Reshaping a small helical binder for an actinomycete adenylate cyclase

The target was a class 2 adenylate cyclase from Actinomycetes: MDLVEIERKREIGTAEESVRRHLSEAGWHASGPVVETDDYYSRPDVDFMETVECLRIRRNGASAEVTYEPPTTAVTHSAGDVIAKRETNVALGDGQADAAGRLLAALGMVHLVTVAKRRTLYRHPHTPGLTVAIDVVDNVGIFAEVEVLRSEAADGRELLEEIERGLGLTGFPAVDLPYRDLAMARSVRAWPAGLHLLSTGRPSQPSVDLGEVHRMIADIRCTSPRSTEEPLASPPQEA

The starting design was a 67-residue minibinder with three helices: MQEFLNGMRSQLKGVDDPDEYILILFLLYKRFKRTKFSRRDRRYLMREFRKALRRYERLMRERRRRQ

The predicted pose of the binder on its target:
């Protein structure tokens, strides 16, 4: 069965308890909370945050798994296309999560960030294939994530928007970046000098390439339409 | 292209720490560069990135004034 996974994450912050109450009053049934601790890695020679790959070890209570996700983005597909993710998941036995981490380290993988969250899943008995997760993510924030499984993406988007509206979520800011990326970006709040290292050329984190940030800035400035002056039509000249 | 633009605006909205802002912008720019867009859409999105960069520059100036 080929299902499309349509999801949207919104930062709900201090509204957590009111959102949980609304879910319960609307008949959604909670399971959890469970603590998920994700350790994200990259190759030493390939920045997975740049390629948008994922290599992680997830610990969920006694359960653990290693996951690799190749590059796949929703924005690379035209409207109407089904987005297929080709994930490789390996379930780990009891106590093997630390051993898997040691294996990755021995192979030279670079640890990027740990994301720890407490996740509560809500399901409604009358709407199979729909879940709402309330995530309290350490050092990142508090989020609601609506996920819809459908045979077509357009159907899923409409249903997702309907659910968000019915739960009062549309007023919260949508967040497209994954928790890994947010954790990396928000970790600068914990540095004593913030991103002062960008101005000195030192990296603020092992996985952040300050030279690439500077190249991005230059690239954006260089492609300004004003620099081409094409929109200015020349008036007739007397010469 | 509209989904990328809406997500970009949402993720940058309300971010007032210039260090956090530029890192989010950087991550969004990396996603943009790996995404296939029409020539017209790329021009539109580059204009939006320039607007976002100008906001970053304002945030940096405000921080310098406050020390």
């Amino acid at each position: 069965m080929d299902l499309v996974e349509i999801e949207r994450k919104r930062e709900i912050g201090t509204a957590e308890e009111s959102v949980r109450r609304h879910l319960s009053e609307a008949g959604w049934h909670a399971s959890g909370p469970v603590v998920e601790t994700d350790d994200y890695y990259s190759r030493p020679d390939v920045d997975f945050m740049e390629t948008v790959e994922c290599l992680r070890i997830r610990r969920n209570g006694a359960s653990a798994e290693v996951t690799y996700e190749p590059p796949t983005t929703a924005v690379t597909h035209s409207a109407g296309d089904v987005i297929a993710k080709r994930e490789t998941n390996v379930a780990l036995g009891d106590g093997q999560a630390d051993a898997a981490g040691r294996l990755l380290a021995a192979l030279g993988m670079v640890h990027l960030v740990t994301v720890a969250k407490r996740r509560t899943l809500y399901r409604h008995p009358h709407t199979p294939g729909l879940t709402v997760a309330i995530d309290v993510v350490d050092n990142v924030g508090i989020f609601a994530e609506v996920e819809v499984l459908r045979s077509e993406a357009a159907d899923g988007r409409e249903l997702l928007e309907e659910i968000e509206r019915g739960l009062g979520l549309t007023g919260f800011p949508a967040v497209d970046l994954p928790y890994r990326d947010l954790a990396m970006a928000r970790s600068v709040r914990a540095w004593p000098a913030g991103l002062h290292l960008l101005s000195t050329g030192r990296p603020s984190q092992p996985s952040v390439d300050l030279g690439e940030v500077h190249r991005m800035i230059a690239d954006i400035r260089c492609t300004s339409p004003r620099s081409t002056e094409e929109p200015l039509a020349s008036p007739p000249q007397e010469a | 292209m509209q989904e990328f633009l809406n997500g970009m605006r949402s993720q940058l909205k309300g971010v007032d720490d210039p260090d956090e802002y530029i890192l989010i912008l950087f991550l969004l720019y990396k996603r943009f560069k790996r995404t296939k867009f029409s020539r017209r859409d790329r021009r539109y999105l580059m204009r939006e990135f320039r607007k976002a960069l100008r906001r970053y520059e304002r945030l940096m100036r405000e921080r310098r004034r406050r020390q």

The site combined a hydrophobic stretch of the target, including Leu177, Ala185, Met216 and Ile220, with charged residues such as Asp176, Arg186 and Arg221. The binder's second helix made most of the contacts, with the first and third on either side. All structures and outcomes here are computer predictions, and real binding may differ. Each design was made from the best one so far, called the parent.

The first design had phenylalanine in place of Leu27, in the second helix, and brought a large predicted gain. Leucine had rested against the target's Met49, Leu177 and Asp181. The ring kept all three and reached Met184 as well, probably filling this largely hydrophobic space more completely. This design became the parent.

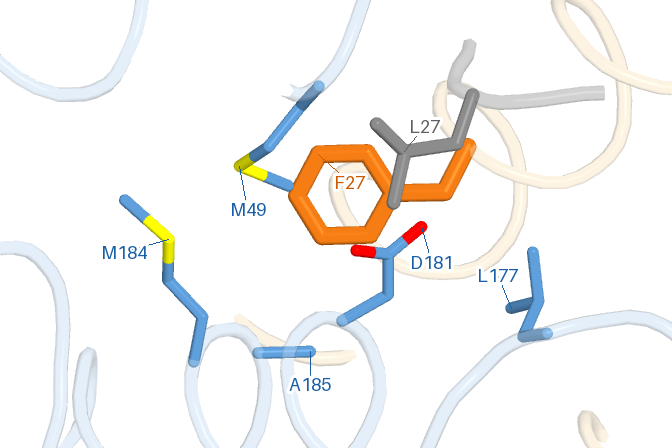
Phenylalanine (orange) in place of Leu27 (gray), with the target's Met49, Leu177, Asp181 and Met184 in blue. The close-ups each come from a single predicted structure, whose polar contacts are dashed; only those that persist from model to model count as bonds in the text.

Next came tyrosine in place of Glu3 and phenylalanine in place of Ser10, both in the first helix. The modelled interaction got much weaker. Glu3 had formed salt bridges with the target's Arg8 and Arg10, whereas tyrosine only lay against Arg8 and Asp81. Phenylalanine kept serine's contact with the target's Pro173 but lost its hydrogen bond to the target's Glu11. Either loss could have mattered.

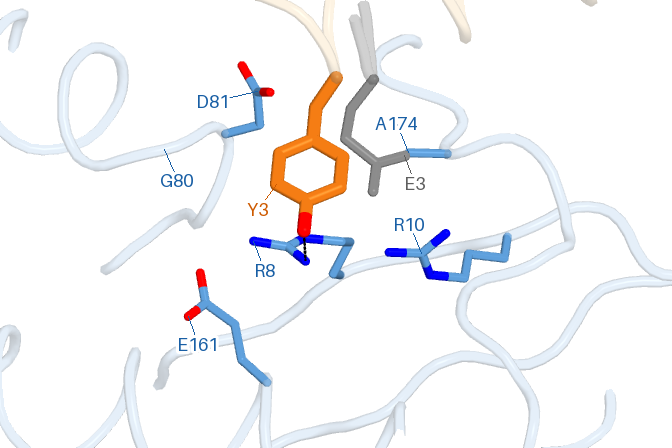
Tyrosine in place of Glu3, near the target's Arg8, Arg10 and Asp81.

Serine in place of Arg34, in the second helix, left predicted binding about the same. Arginine had made a salt bridge and a backbone hydrogen bond with the target's Glu50 and touched Thr51 and Val52. Serine only grazed that loop, so those contacts apparently added little. The parent was kept.

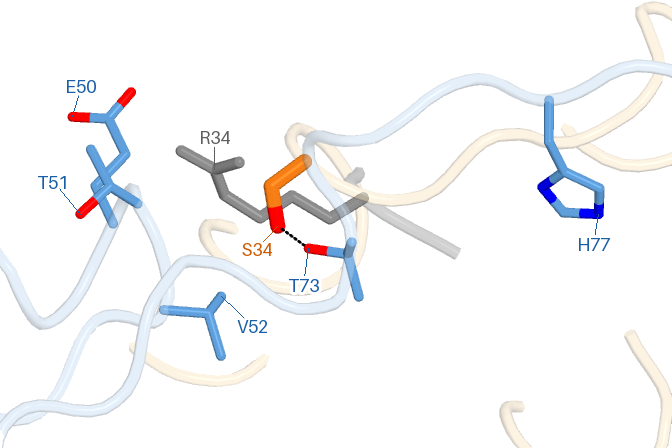
Serine in place of Arg34, beside the target's Glu50, Thr51 and Val52.

Histidine in place of Asp19, early in the second helix, was predicted to impair binding severely. Aspartate had touched the target's Val188 and Leu195 and hydrogen-bonded to the Leu195 backbone. Histidine lay against Val188 and Gly194 without that bond, suggesting that a small hydrogen-bond acceptor suited this loop better.

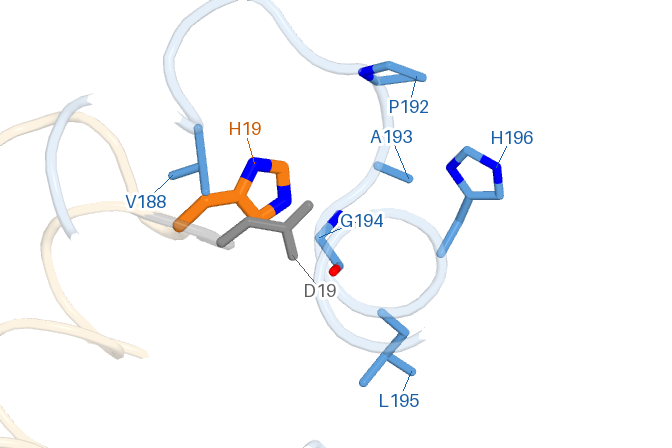
Histidine in place of Asp19, near the target's Val188, Gly194 and Leu195.

Glutamine in place of Arg31 and lysine in place of Arg34, both in the second helix, produced a large predicted loss. The binder could no longer be placed reliably, so its new contacts were unknown. In the parent, Arg31 had touched the target's Asp176 and Leu177 and bonded to the Asp176 backbone. Since position 34 had tolerated serine, losing Arg31 was the likelier cause, though it was not tested alone.

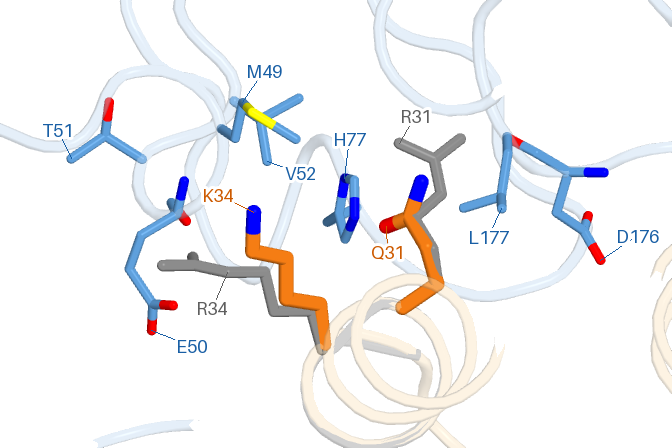
Glutamine in place of Arg31 and lysine in place of Arg34, overlaid on the parent's pose near the target's Glu50, Asp176 and Leu177.

A design with phenylalanine in place of Glu3 and arginine in place of Leu28 was predicted to destabilize the complex greatly. Its position on the target was too uncertain to interpret. The pair removed the acid that had paired with the target's Arg8 and Arg10 and put a charge where leucine, in the second helix, had met the target's Leu177. Both were plausible causes.

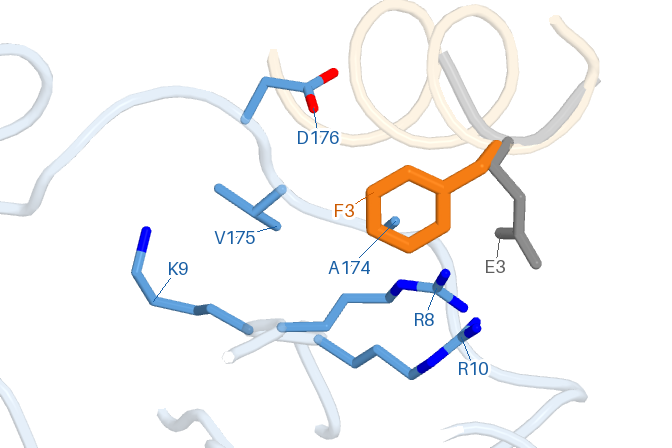
Phenylalanine in place of Glu3, overlaid on the parent's pose near the target's Arg8 and Arg10.

With leucine in place of Asp19, the modelled interaction got weaker. Leucine only brushed the target's Val188 and Trp191, and the hydrogen bond to the Leu195 backbone disappeared. As with histidine, hydrophobic contact seemed a poor substitute for that bond.

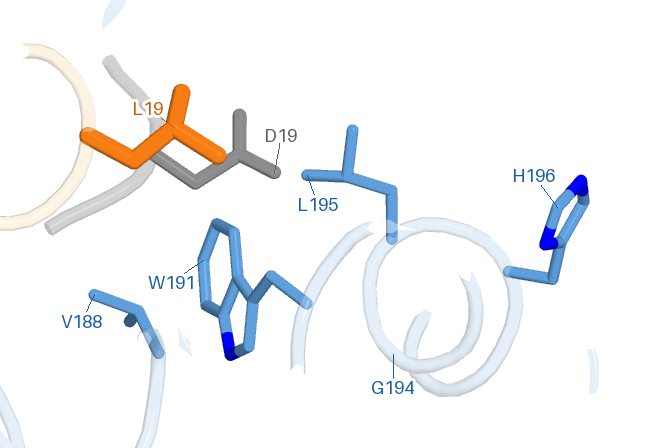
Leucine in place of Asp19, near the target's Val188, Trp191 and Leu195.

Glutamate in place of Gln11, in the first helix, gave a large predicted loss. Glutamine had packed against the target's Val175 and Leu177. Glutamate kept those contacts and even added backbone hydrogen bonds to Asp176 and Leu177, but it brought a negative charge close to Asp176. Repulsion probably outweighed the extra bonds.

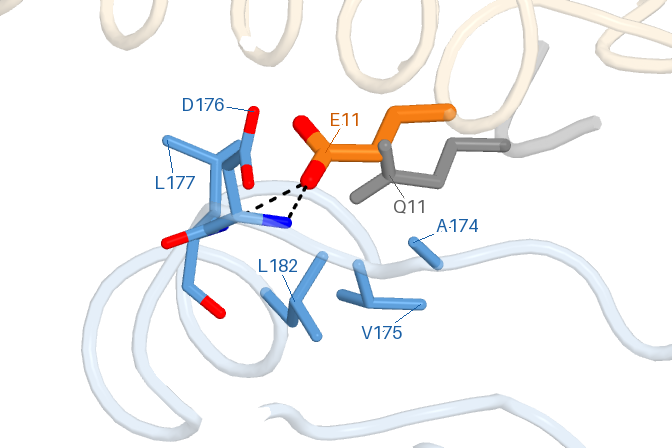
Glutamate in place of Gln11, beside the target's Val175, Asp176 and Leu177.

Asparagine in place of Gly7, in the first helix, together with valine in place of Leu28, was predicted to improve binding. Glycine had hardly reached the target, while asparagine hydrogen-bonded to its Asp176, and the binder's Gln11 also gained bonds to that residue. Valine made less contact with the target's Leu177 than leucine had. Neutral amides around an aspartate offered a reasonable explanation, but neither replacement was tested alone. Both were carried into the new parent.

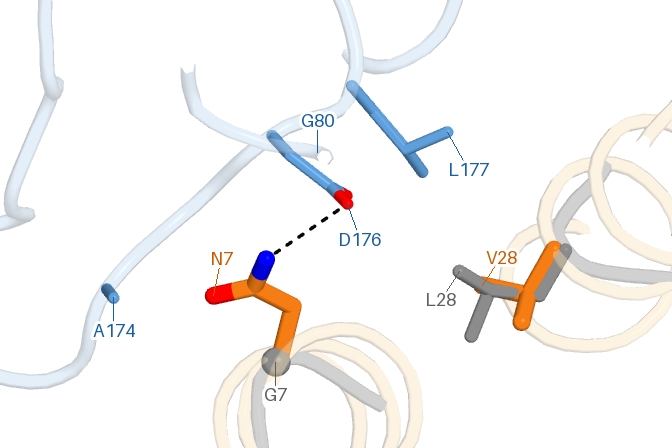
Asparagine in place of Gly7 and valine in place of Leu28, near the target's Asp176 and Leu177, with the earlier binder overlaid on the new pose.

Histidine in place of Phe27 and alanine in place of Arg34 made the modelled interaction far weaker. No dependable arrangement of the complex emerged. Phe27 had sat among the target's Met49, Leu177, Asp181, Met184 and Ala185, and a smaller, more polar ring may have suited that pocket poorly. Alanine gave up arginine's hold on the target's Glu50, although a short side chain there had been tolerated before.

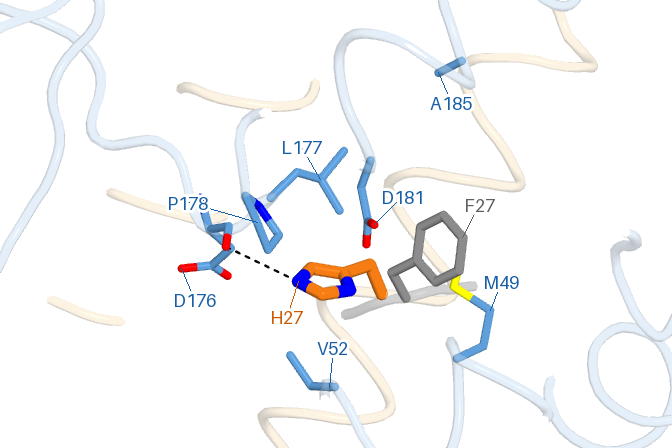
Histidine in place of Phe27, among the target's Met49, Leu177, Asp181 and Ala185.

Leucine in place of Ile24, in the second helix, made no appreciable difference to predicted binding. Isoleucine had touched the target's Leu177 and Ala185, and leucine kept only Ala185. The parent retained isoleucine.

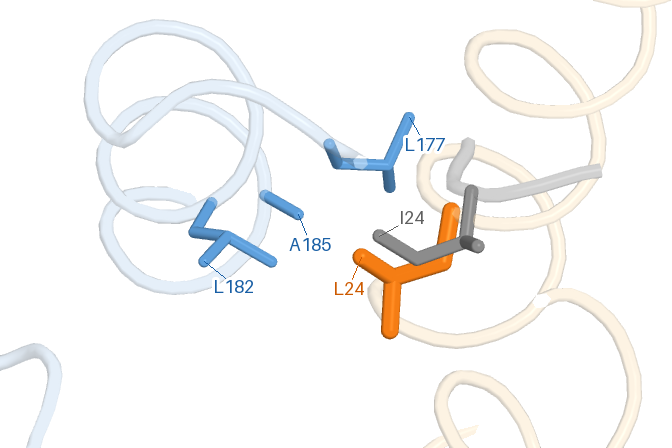
Leucine in place of Ile24, near the target's Leu177, Leu182 and Ala185.

Isoleucine in place of Glu3 resulted in a large predicted loss. In this parent, glutamate had formed a salt bridge with the target's Arg157, whereas isoleucine merely touched Asp81. This single replacement agreed with the two earlier designs lacking Glu3, and suggested that the nearby target arginines called for an acid.

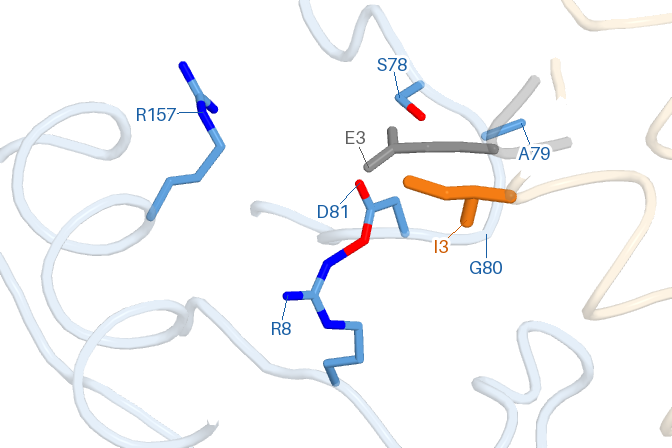
Isoleucine in place of Glu3, near the target's Arg8, Asp81 and Arg157.

Phenylalanine in place of Gln11 was predicted to destabilize the complex markedly. Glutamine had by now been bonding to the side chain of the target's Asp176 and the backbone of Asp176 and Leu177. The variant had no trustworthy placement, but a bulky ring could not have supplied those bonds.

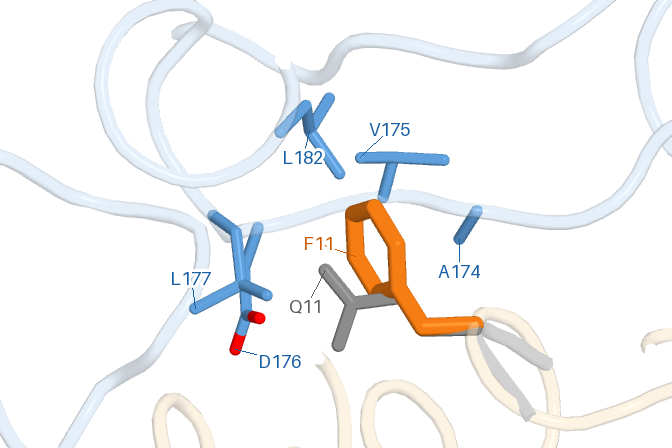
Phenylalanine in place of Gln11, overlaid on the parent's pose by the target's Val175, Asp176 and Leu177.

Isoleucine in place of Leu23, in the second helix, combined with alanine in place of Arg34, left the modelled interaction essentially unchanged. Isoleucine kept leucine's contacts with the target's Ala185 and Val208 and added Leu195, while alanine made no lasting contact. Neither was kept. That Ala34 was tolerated here pointed to His27 as the likelier cause of the earlier loss.

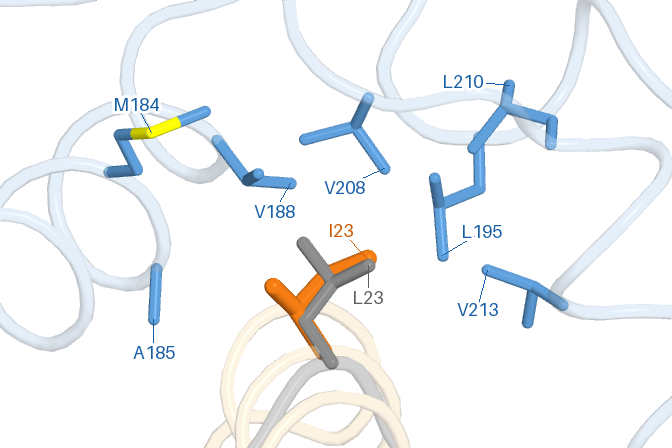
Isoleucine in place of Leu23, among the target's Ala185, Leu195 and Val208.

Aspartate in place of Glu57, in the third helix, gave a predicted gain. Both acids formed a salt bridge with the target's Arg221, so the local contacts did not explain the difference. Elsewhere, the binder's Val28 settled against the target's Leu177 and its Arg31 bonded to the Asp176 backbone, while its Tyr29 lost a bond to Asp219. The shorter acid may have seated the binder a little differently, and this design became the parent.

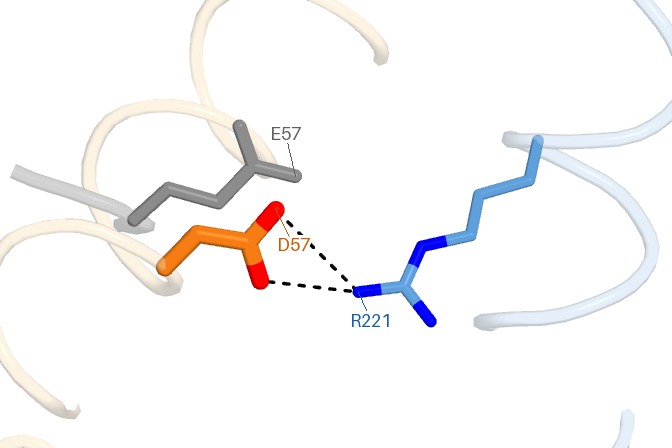
Aspartate in place of Glu57, beside the target's Arg221.

Leucine in place of Ile24, tried on this new parent, was predicted to impair binding. It again lost contact with the target's Leu177, and this time the binder's Phe27 also lost contact with Ala185. A replacement that had been neutral in one background was thus unfavorable in a very similar one, perhaps because the two neighbors packed together.

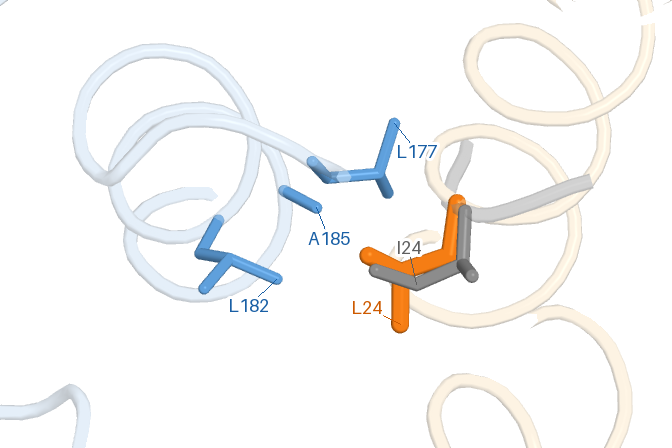
Leucine in place of Ile24 in the Asp57 parent, near the target's Leu177 and Ala185.

The best design overall carried Asn7, Phe27, Val28 and Asp57: MQEFLNNMRSQLKGVDDPDEYILILFFVYKRFKRTKFSRRDRRYLMREFRKALRRYDRLMRERRRRQ

It showed a large predicted gain over the start, and its interface was modelled with confidence.

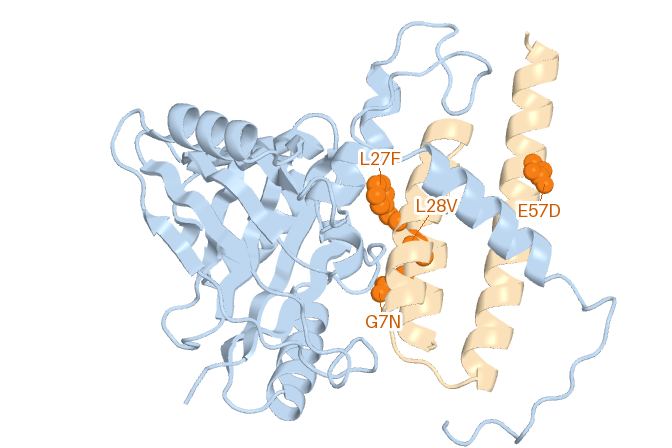
The final complex, with the target in pale blue, the binder in pale orange and the replaced side chains as orange spheres.

For this target, the predictions favored a hydrophobic center ringed by well-matched polar groups. The center called for phenylalanine at binder position 27, against the target's Met49, Leu177 and Met184, with isoleucine the safer choice at 24 and leucine or isoleucine at 23. The binder's Ile22, Phe26, Tyr29, Phe49 and Leu53 covered the target helix bearing Met216 and Ile220, but were never varied.

Around the target's Asp176, the predictions favored glutamine at binder position 11 and, less certainly, asparagine at 7 and arginine at 31. They also favored glutamate at 3 facing the target's arginines, aspartate at 19 for a backbone hydrogen bond, and aspartate at 57 facing Arg221, while position 34 tolerated short side chains. They argued against a negative charge at 11, against trading the polar groups at 3, 11 or 19 for hydrophobic or aromatic ones, and probably against a polar ring at 27.